A binder for the bacterial nitrogen fixation protein NifX has to cover a chemically mixed surface. Nonpolar side chains and prolines lie among charged groups and exposed backbone, so the problem is to bury the greasy parts without leaving polar groups short of partners.

Target sequence: MKIAFTTKTGESIDLHFGQADSFHIWEVGPEEAHYLETVSVGEHGNDEEDRIAARANLLSDCAIVYTMQIGGPAAAKLVAKRIHPMKTNVEVGLKESIERMQEVLRGNPPPWLRKAMNKDQASSFMDED

Starting binder, two helices joined by a loop: MKKKMEEKIKGLKAIIKAAAELYDYFYEVIPSRKTSPVMIEFAAKAIETFLEFIKELLEEIQQ

Predicted complex (target, then binder):
Amino acid sequence: MKIAFTTKTGESIDLHFGQADSFHIWEVGPEEAHYLETVSVGEHGNDEEDRIAARANLLSDCAIVYTMQIGGPAAAKLVAKRIHPMKTNVEVGLKESIERMQEVLRGNPPPWLRKAMNKDQASSFMDED
Amino acid sequence: MKKKMEEKIKGLKAIIKAAAELYDYFYEVIPSRKTSPVMIEFAAKAIETFLEFIKELLEEIQQ
């Protein structure tokens, strides 16, 4: 599944969602994780709604967005697109956050993460099995 | 204006629905012996965060 991070350098989650001009995207599974790309916010209007919409649209393929701070209106837009916002409240390590998420994925992940993992394999909703 | 209020209410409903799924998850992970401290912390933090979103959205709607 794809996870987006608000980070200046790729070392820590250290930006507010609305102030991040780019996002680091990682592919994360239970046992593997690798950097995919950095995506940049394109042109948009300057009001809060335009800033939120631009960022939410940019991240449409992500299951999760890790950010230091995010407001309710932005969070609502993300959740409507089935993107789960994770607010760290403080600066935390990006790779540490990935490792903690991987422990969740190896254990008993929440339903919305299970749905995100099956999103790439929609035809696998069939019982395997 | 009226459309903007409708969008705020729609957003609040989406957050409430997601919070309900988190409550169900938290209820499931507490009794499991396969549940690690990291999973408990993750679930609790996620619920706390979504309750904050609900409060913020309600305050905007009720102004």
């Amino acid at each position: 599944m794809k996870i987006a991070f608000t980070t200046k350098t790729g070392e820590s989650i250290d930006l507010h969602f609305g102030q991040a001009d780019s996002f680091h995207i990682w592919e994360v599974g239970p046992e593997e994780a690798h950097y995919l790309e950095t995506v940049s916010v394109g042109e948009h209007g300057n009001d809060e709604e335009d800033r939120i919409a631009a960022r939410a649209n940019l991240l449409s393929d992500c299951a999760i967005v890790y950010t230091m701070q995010i407001g309710g209106p932005a969070a609502a837009k993300l959740v409507a697109k089935r993107i789960h916002p994770m607010k760290t409240n403080v600066e935390v390590g990006l790779k540490e956050s990935i490792e903690r998420m991987q422990e969740v994925l190896r254990g008993n992940p929440p339903p919305w993460l299970r749905k995100a993992m099956n999103k790439d394999q929609a035809s696998s909703f069939m019982d395997e099995d | 204006m009226k459309k903007k209020m409708e969008e705020k209410i729609k957003g609040l409903k989406a957050i409430i629905k997601a919070a309900a799924e988190l409550y169900d998850y938290f209820y499931e992970v507490i009794p499991s012996r396969k549940t690690s401290p990291v999973m408990i912390e993750f679930a609790a933090k996620a619920i706390e965060t979504f309750l904050e979103f609900i409060k913020e959205l309600l305050e905007e709607i009720q102004q």

All structures here, and every gain, loss or neutral effect, are computed estimates rather than measurements. Each trial alters the baseline, the best design so far. Replacements are always in the binder, and the residues they touch are the target's.

## Trial 1: V29Y

V29, in the first helix, only grazes target N108. What happens when V29Y supplies a large ring?

Prediction: The modelled interface deteriorates, and the starting design remains the baseline. Y29 rests against N108 and binder F42 reaches L113, but these added contacts do not explain the loss.

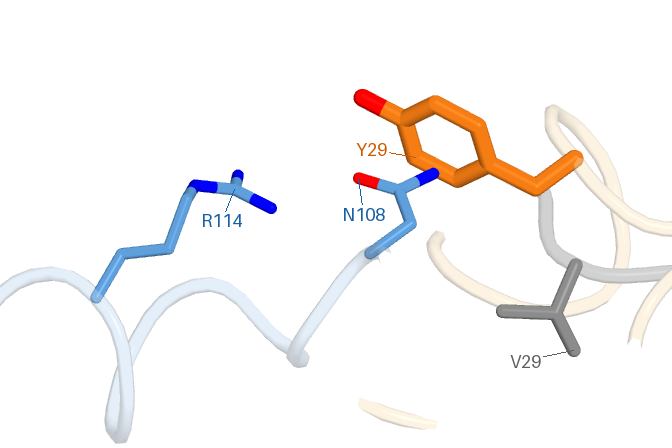
V29Y near target N108 and R114, with the old side chain gray, the new one orange and target residues blue. Dashes in these pictures mark polar contacts in a single prediction; the discussion ignores those that don't recur across predictions.

## Trial 2: G11N, T49N, E56D

G11, in the first helix, hardly reaches A76. In the second, T49 lies against K87 and E56 hydrogen-bonds to the G72 backbone. How do three short polar side chains fare here?

Prediction: The modelled interface improves, and all three enter the baseline. N11 meets A76, N49 adds a hydrogen bond to the K87 backbone, and D56 keeps its bond while nestling against G72. Short polar groups plausibly suit exposed backbone, though no single replacement can be credited.

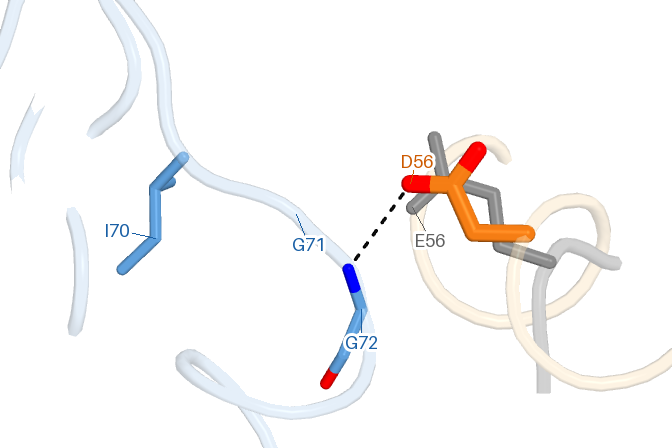
E56D beside target I70, G71 and G72.

## Trial 3: L57F

L57, in the second helix, covers G72 and P73 at the start of a target helix. Does phenylalanine suit this spot?

Prediction: The predicted loss is large, and leucine stays. F57 touches P73 and A76 but leaves G72, as does binder F53. The rigid ring probably disturbs a close fit over the glycine.

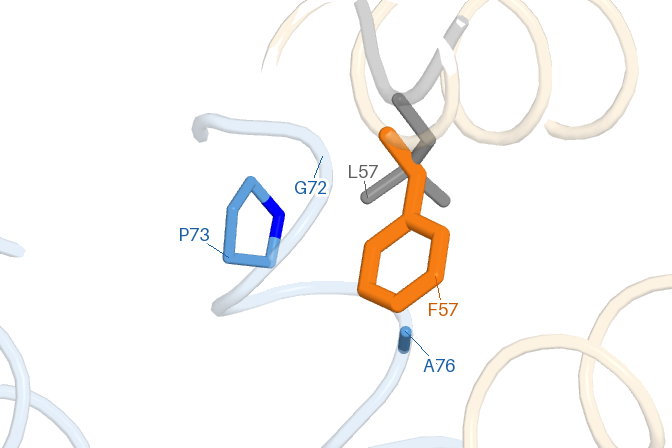
L57F with target G72, P73 and A76.

## Trial 4: A18W, M39L, F53S

A18 touches V79, M39 touches V104 and N108, and F53 sits among I70, G72, A75, P85 and K87. What follows from redistributing bulk in this way?

Prediction: The modelled interface deteriorates sharply, leaving the baseline unchanged. The binder can no longer be placed reliably, so new contacts are unknown. Serine may leave the F53 site empty, or tryptophan may crowd V79.

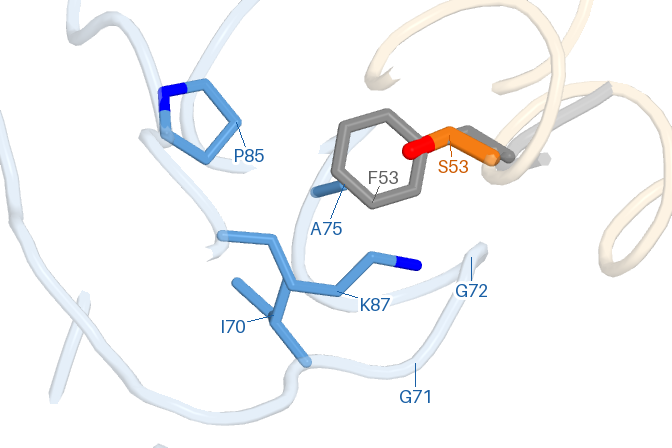
F53S amid target I70, G72, A75, P85 and K87.

## Trial 5: L22S

L22, in the first helix, leans on the rings of H84 and W112. What does a small polar serine do in its place?

Prediction: The modelled interface is about as good as before, and the baseline keeps leucine. S22 only brushes W112, while binder Y25 gains contact with N108. The leucine's packing appears dispensable.

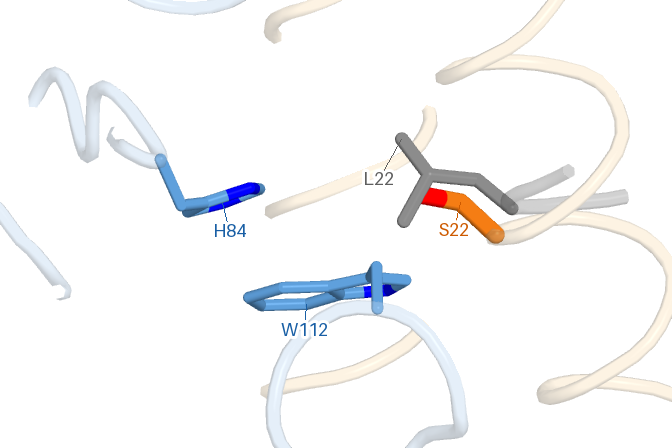
L22S next to target H84 and W112.

## Trial 6: I15L, F42L, F50L

I15 contacts A75, A76 and V79. In the second helix, F42 fits among M86, M101, V104, P110 and W112, and F50 covers V79, H84 and P85. How does leucine serve at all three?

Prediction: A large predicted loss rules out the set. L15 misses A75, L42 misses P110 and W112, and L50 scarcely reaches V79. Binder N49 also loses its backbone bond. Nonpolar character seems insufficient without matching shape, although the individual effects are not separated.

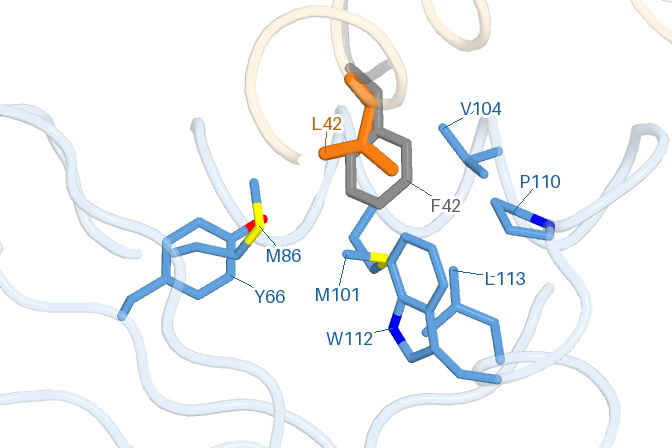
F42L among target M86, M101, V104, P110 and W112.

## Trial 7: A18G, E41D, F42Q

A18 rests on V79, E41 forms a salt bridge with R100, and F42 occupies its nonpolar pocket. What comes of trimming the first two and making the third polar?

Prediction: The modelled interface deteriorates, so the baseline stands. G18 and D41 make no lasting contact, and Q42 retains only M86. Aspartate is probably too short for R100 and glutamine a poor match for the pocket, but their shares of the loss are unknown.

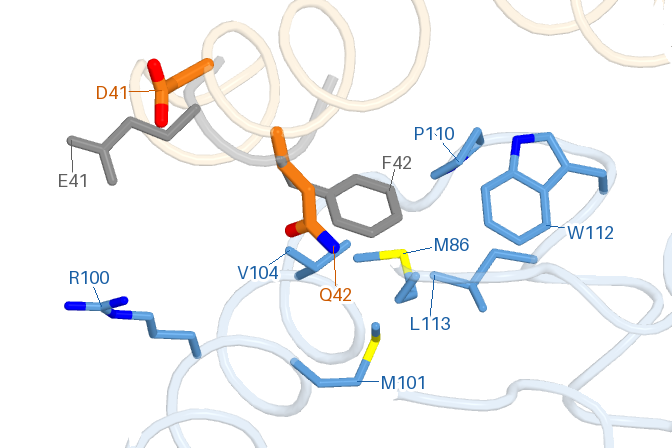
F42Q and E41D with target M86, R100, M101 and V104.

## Trial 8: M39N

M39, early in the second helix, lies against V104 and N108, where a target helix gives way to a loop. How does a shorter, polar asparagine compare?

Prediction: This is a predicted gain, and N39 joins the baseline. It hydrogen-bonds to the backbone of V104 and N108 and sits against G107 and N108. The amide likely satisfies backbone groups that methionine could only cover.

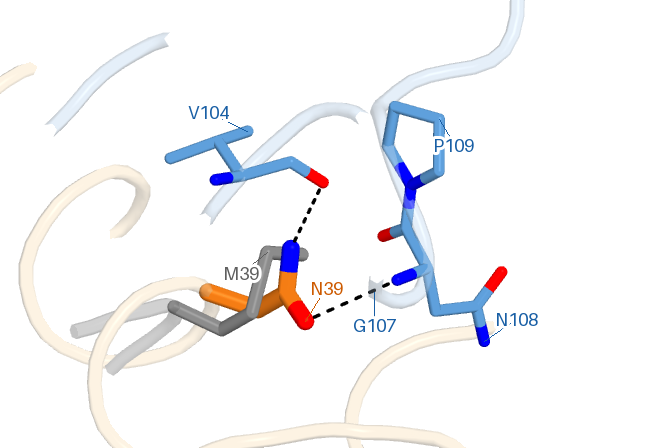
M39N beside target V104, G107, N108 and P109.

## Trial 9: I15L

I15 spans A75, A76 and V79 on a target helix. What does its isomer leucine do as the sole replacement?

Prediction: The modelled interface deteriorates markedly, and isoleucine is kept. L15 loses A75, binder A18 leaves V79, and a hydrogen bond that binder N11 makes to K77 in the baseline disappears. Moving the side chain's branch point probably changes how the two helices sit together.

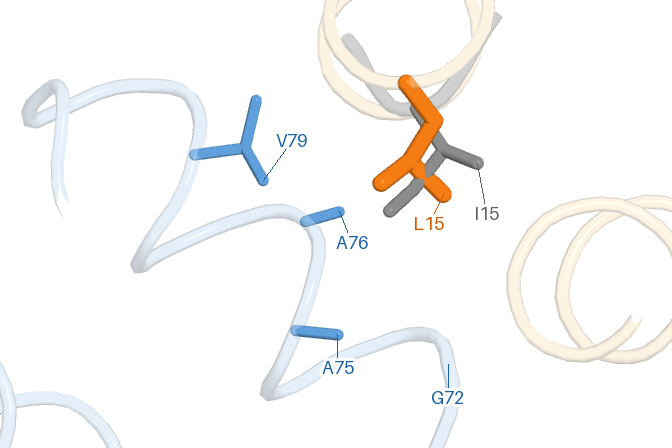
I15L facing target A75, A76 and V79.

## Trial 10: E21Q, F50Y, F53K

E21 touches W112, while F50 and F53 flank target P85. What is the effect of removing a charge at 21, adding a hydroxyl at 50 and introducing lysine at 53?

Prediction: The predicted loss is large, with no trustworthy binding arrangement, and none is adopted. Polar groups may be costly on this largely nonpolar patch, especially a lysine near target K87, but no contacts are available to confirm it.

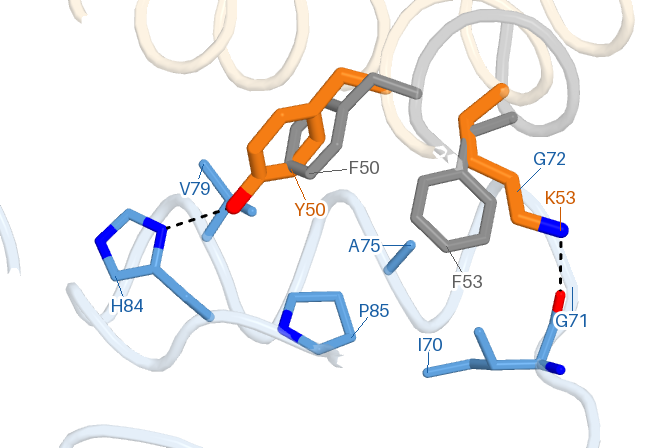
F53K and F50Y near target I70, A75, V79, H84 and P85.

## Trial 11: Y25L

Y25, in the first helix, lies on P109 and P110 and hydrogen-bonds to the N108 backbone. How does leucine fit this proline-rich stretch?

Prediction: The modelled interface deteriorates greatly, so tyrosine remains. L25 touches only P111, and binder V29 loses contact with N108. Tyrosine seems to do two jobs that leucine cannot, laying a flat ring on the prolines and offering a hydrogen-bonding hydroxyl.

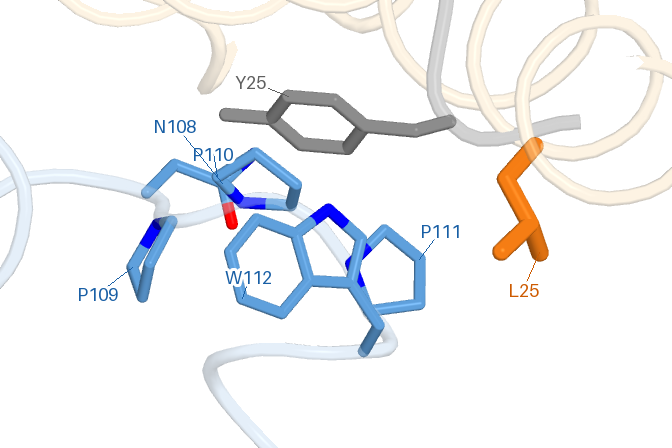
Y25L along the target stretch from N108 to W112.

## Trial 12: Y25L, F53W, E60K

Y25 holds the N108 loop, F53 sits between I70 and P85, and E60 touches P73. What happens when Y25L comes with a larger ring at 53 and a reversed charge at 60?

Prediction: A large predicted loss leaves the baseline as it is, and the binder's position is too uncertain to read contacts. Y25L alone could account for this, so little is learned about the other two.

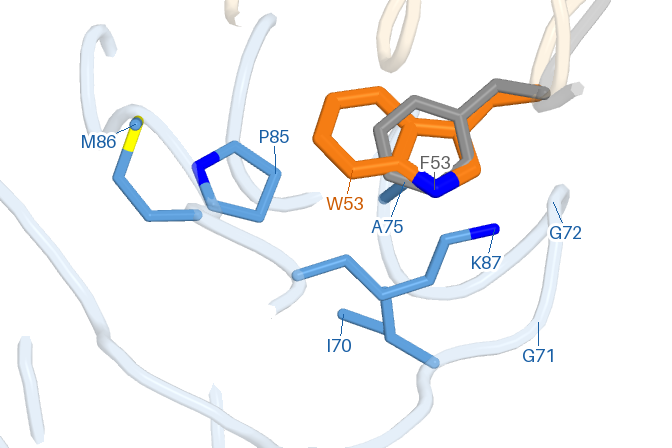
F53W with target I70, G72, A75, P85 and K87.

## Trial 13: V29Y, V38A, A46S

V29 now touches N108 and hydrogen-bonds to it through the binder's backbone. In the second helix, V38 meets E103 and A46 skims H84. How does this combination fare?

Prediction: The modelled interface improves, and all three are carried forward. Y29 keeps the backbone bond and reaches P111, A38 touches both E103 and V104, and S46 hydrogen-bonds to H84. The smaller alanine may allow a closer approach while serine partners the histidine. V29Y alone was unfavorable on the starting design, so it may depend on context or simply be outweighed here.

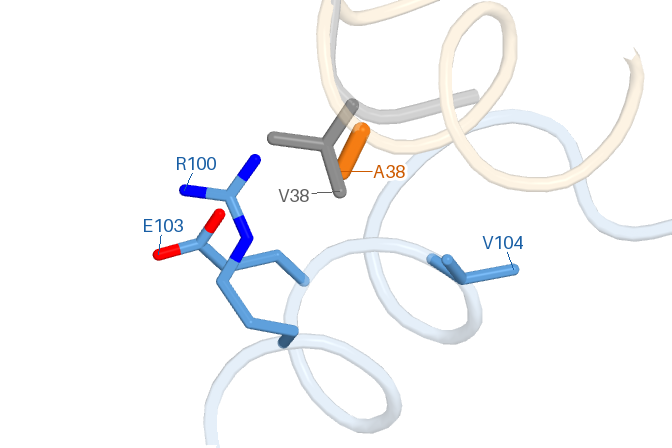
V38A near target R100, E103 and V104.

## Trial 14: K34Y, E41Q, K45Q

K34, in the binder's loop, touches N108. E41 pairs with R100, and K45 lies across M86 and T88. What does making all three neutral do?

Prediction: The result is a predicted loss, and the charged residues stay. Y34 finds no stable partner, Q41 hardly meets R100, and Q45 keeps only M86. The broken salt bridge is a plausible contributor, as in trial 7, though neither trial isolates it.

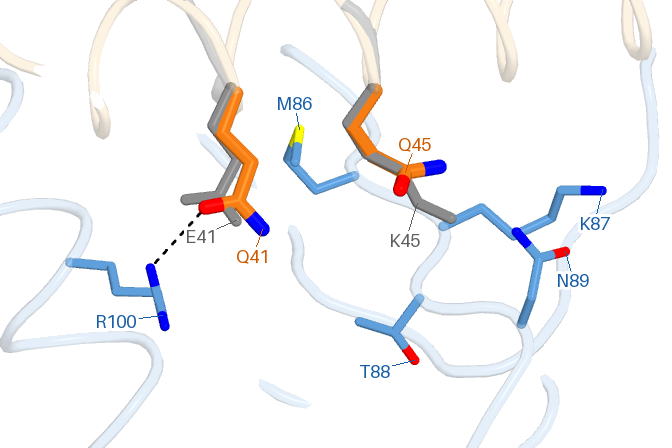
K45Q and E41Q with target M86, T88 and R100.

## Trial 15: K4R, I15L, E60K

K4 has no persistent target contact, I15 covers A75, A76 and V79, and E60 now just grazes P73. How does leucine at 15 fare alongside these outlying replacements?

Prediction: The modelled interface deteriorates, and the baseline is retained. R4 stays clear of the target and K60 rests on P73. L15 misses V79 this time, and binder N11 again loses its bond to K77. Leucine is the likely cause, given trial 9.

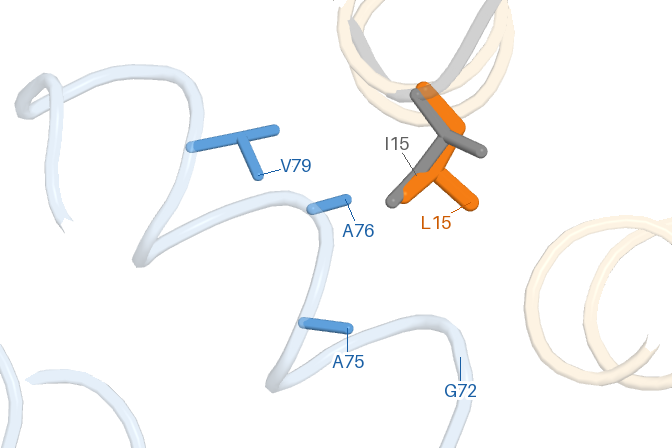
I15L against target G72, A75, A76 and V79.

## Trial 16: E21Q

E21, in the first helix, rests against W112. What changes when E21Q alone removes its charge?

Prediction: The modelled interface holds roughly steady, and the baseline keeps glutamate. Q21 touches W112 too, suggesting that the charge matters little. The loss in trial 10 therefore more likely arose at 50 or 53.

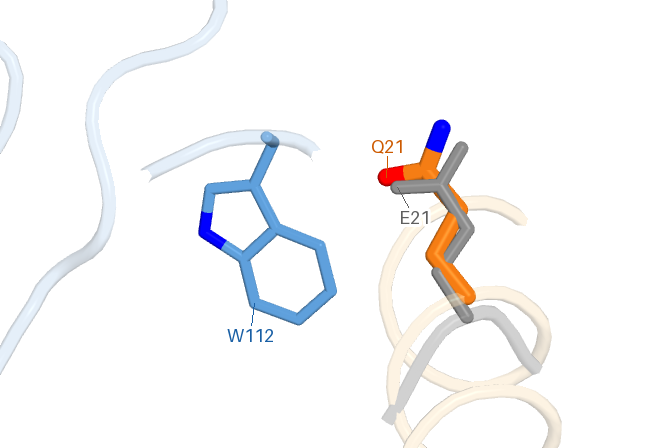
E21Q beside target W112.

## The resulting design

The best design comes from trial 13 and carries G11N, V29Y, V38A, M39N, A46S, T49N and E56D. Its modelled interface is confidently placed and far better than the starting one.

Final sequence: MKKKMEEKIKNLKAIIKAAAELYDYFYEYIPSRKTSPANIEFAAKSIENFLEFIKDLLEEIQQ

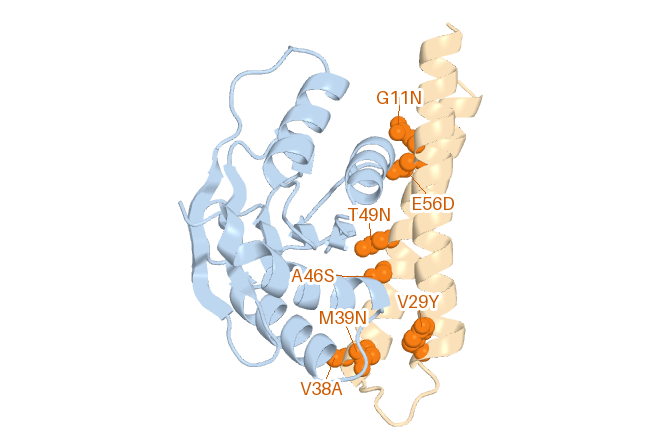
The whole final complex, with the target pale blue, the binder pale orange and side chains that differ from the start as orange spheres.

## What this target wants

The predictions favor nonpolar side chains of particular shapes. Single replacements support isoleucine at binder position 15 against the target's A75 to V79 helix, tyrosine at 25 on the proline loop, and leucine at 57 over G72 and P73. Combined replacements suggest keeping phenylalanine at 42 in the pocket around M86, M101 and V104, and at 50 and 53 around P85.

Around these, the predictions favor short polar side chains that hydrogen-bond. The clearest is N39, against the target's V104 and N108 backbone. Binder N11, S46, N49 and D56 follow the same pattern, partnering K77, H84, K87 and G72, but were tested only in groups. Glutamate at 41 appears worth keeping for target R100, while 21 tolerates glutamine and 22 tolerates serine.

The models argue against leucine at 15 or 25 and phenylalanine at 57. Less directly, they also discourage shrinking the three phenylalanines or making them polar.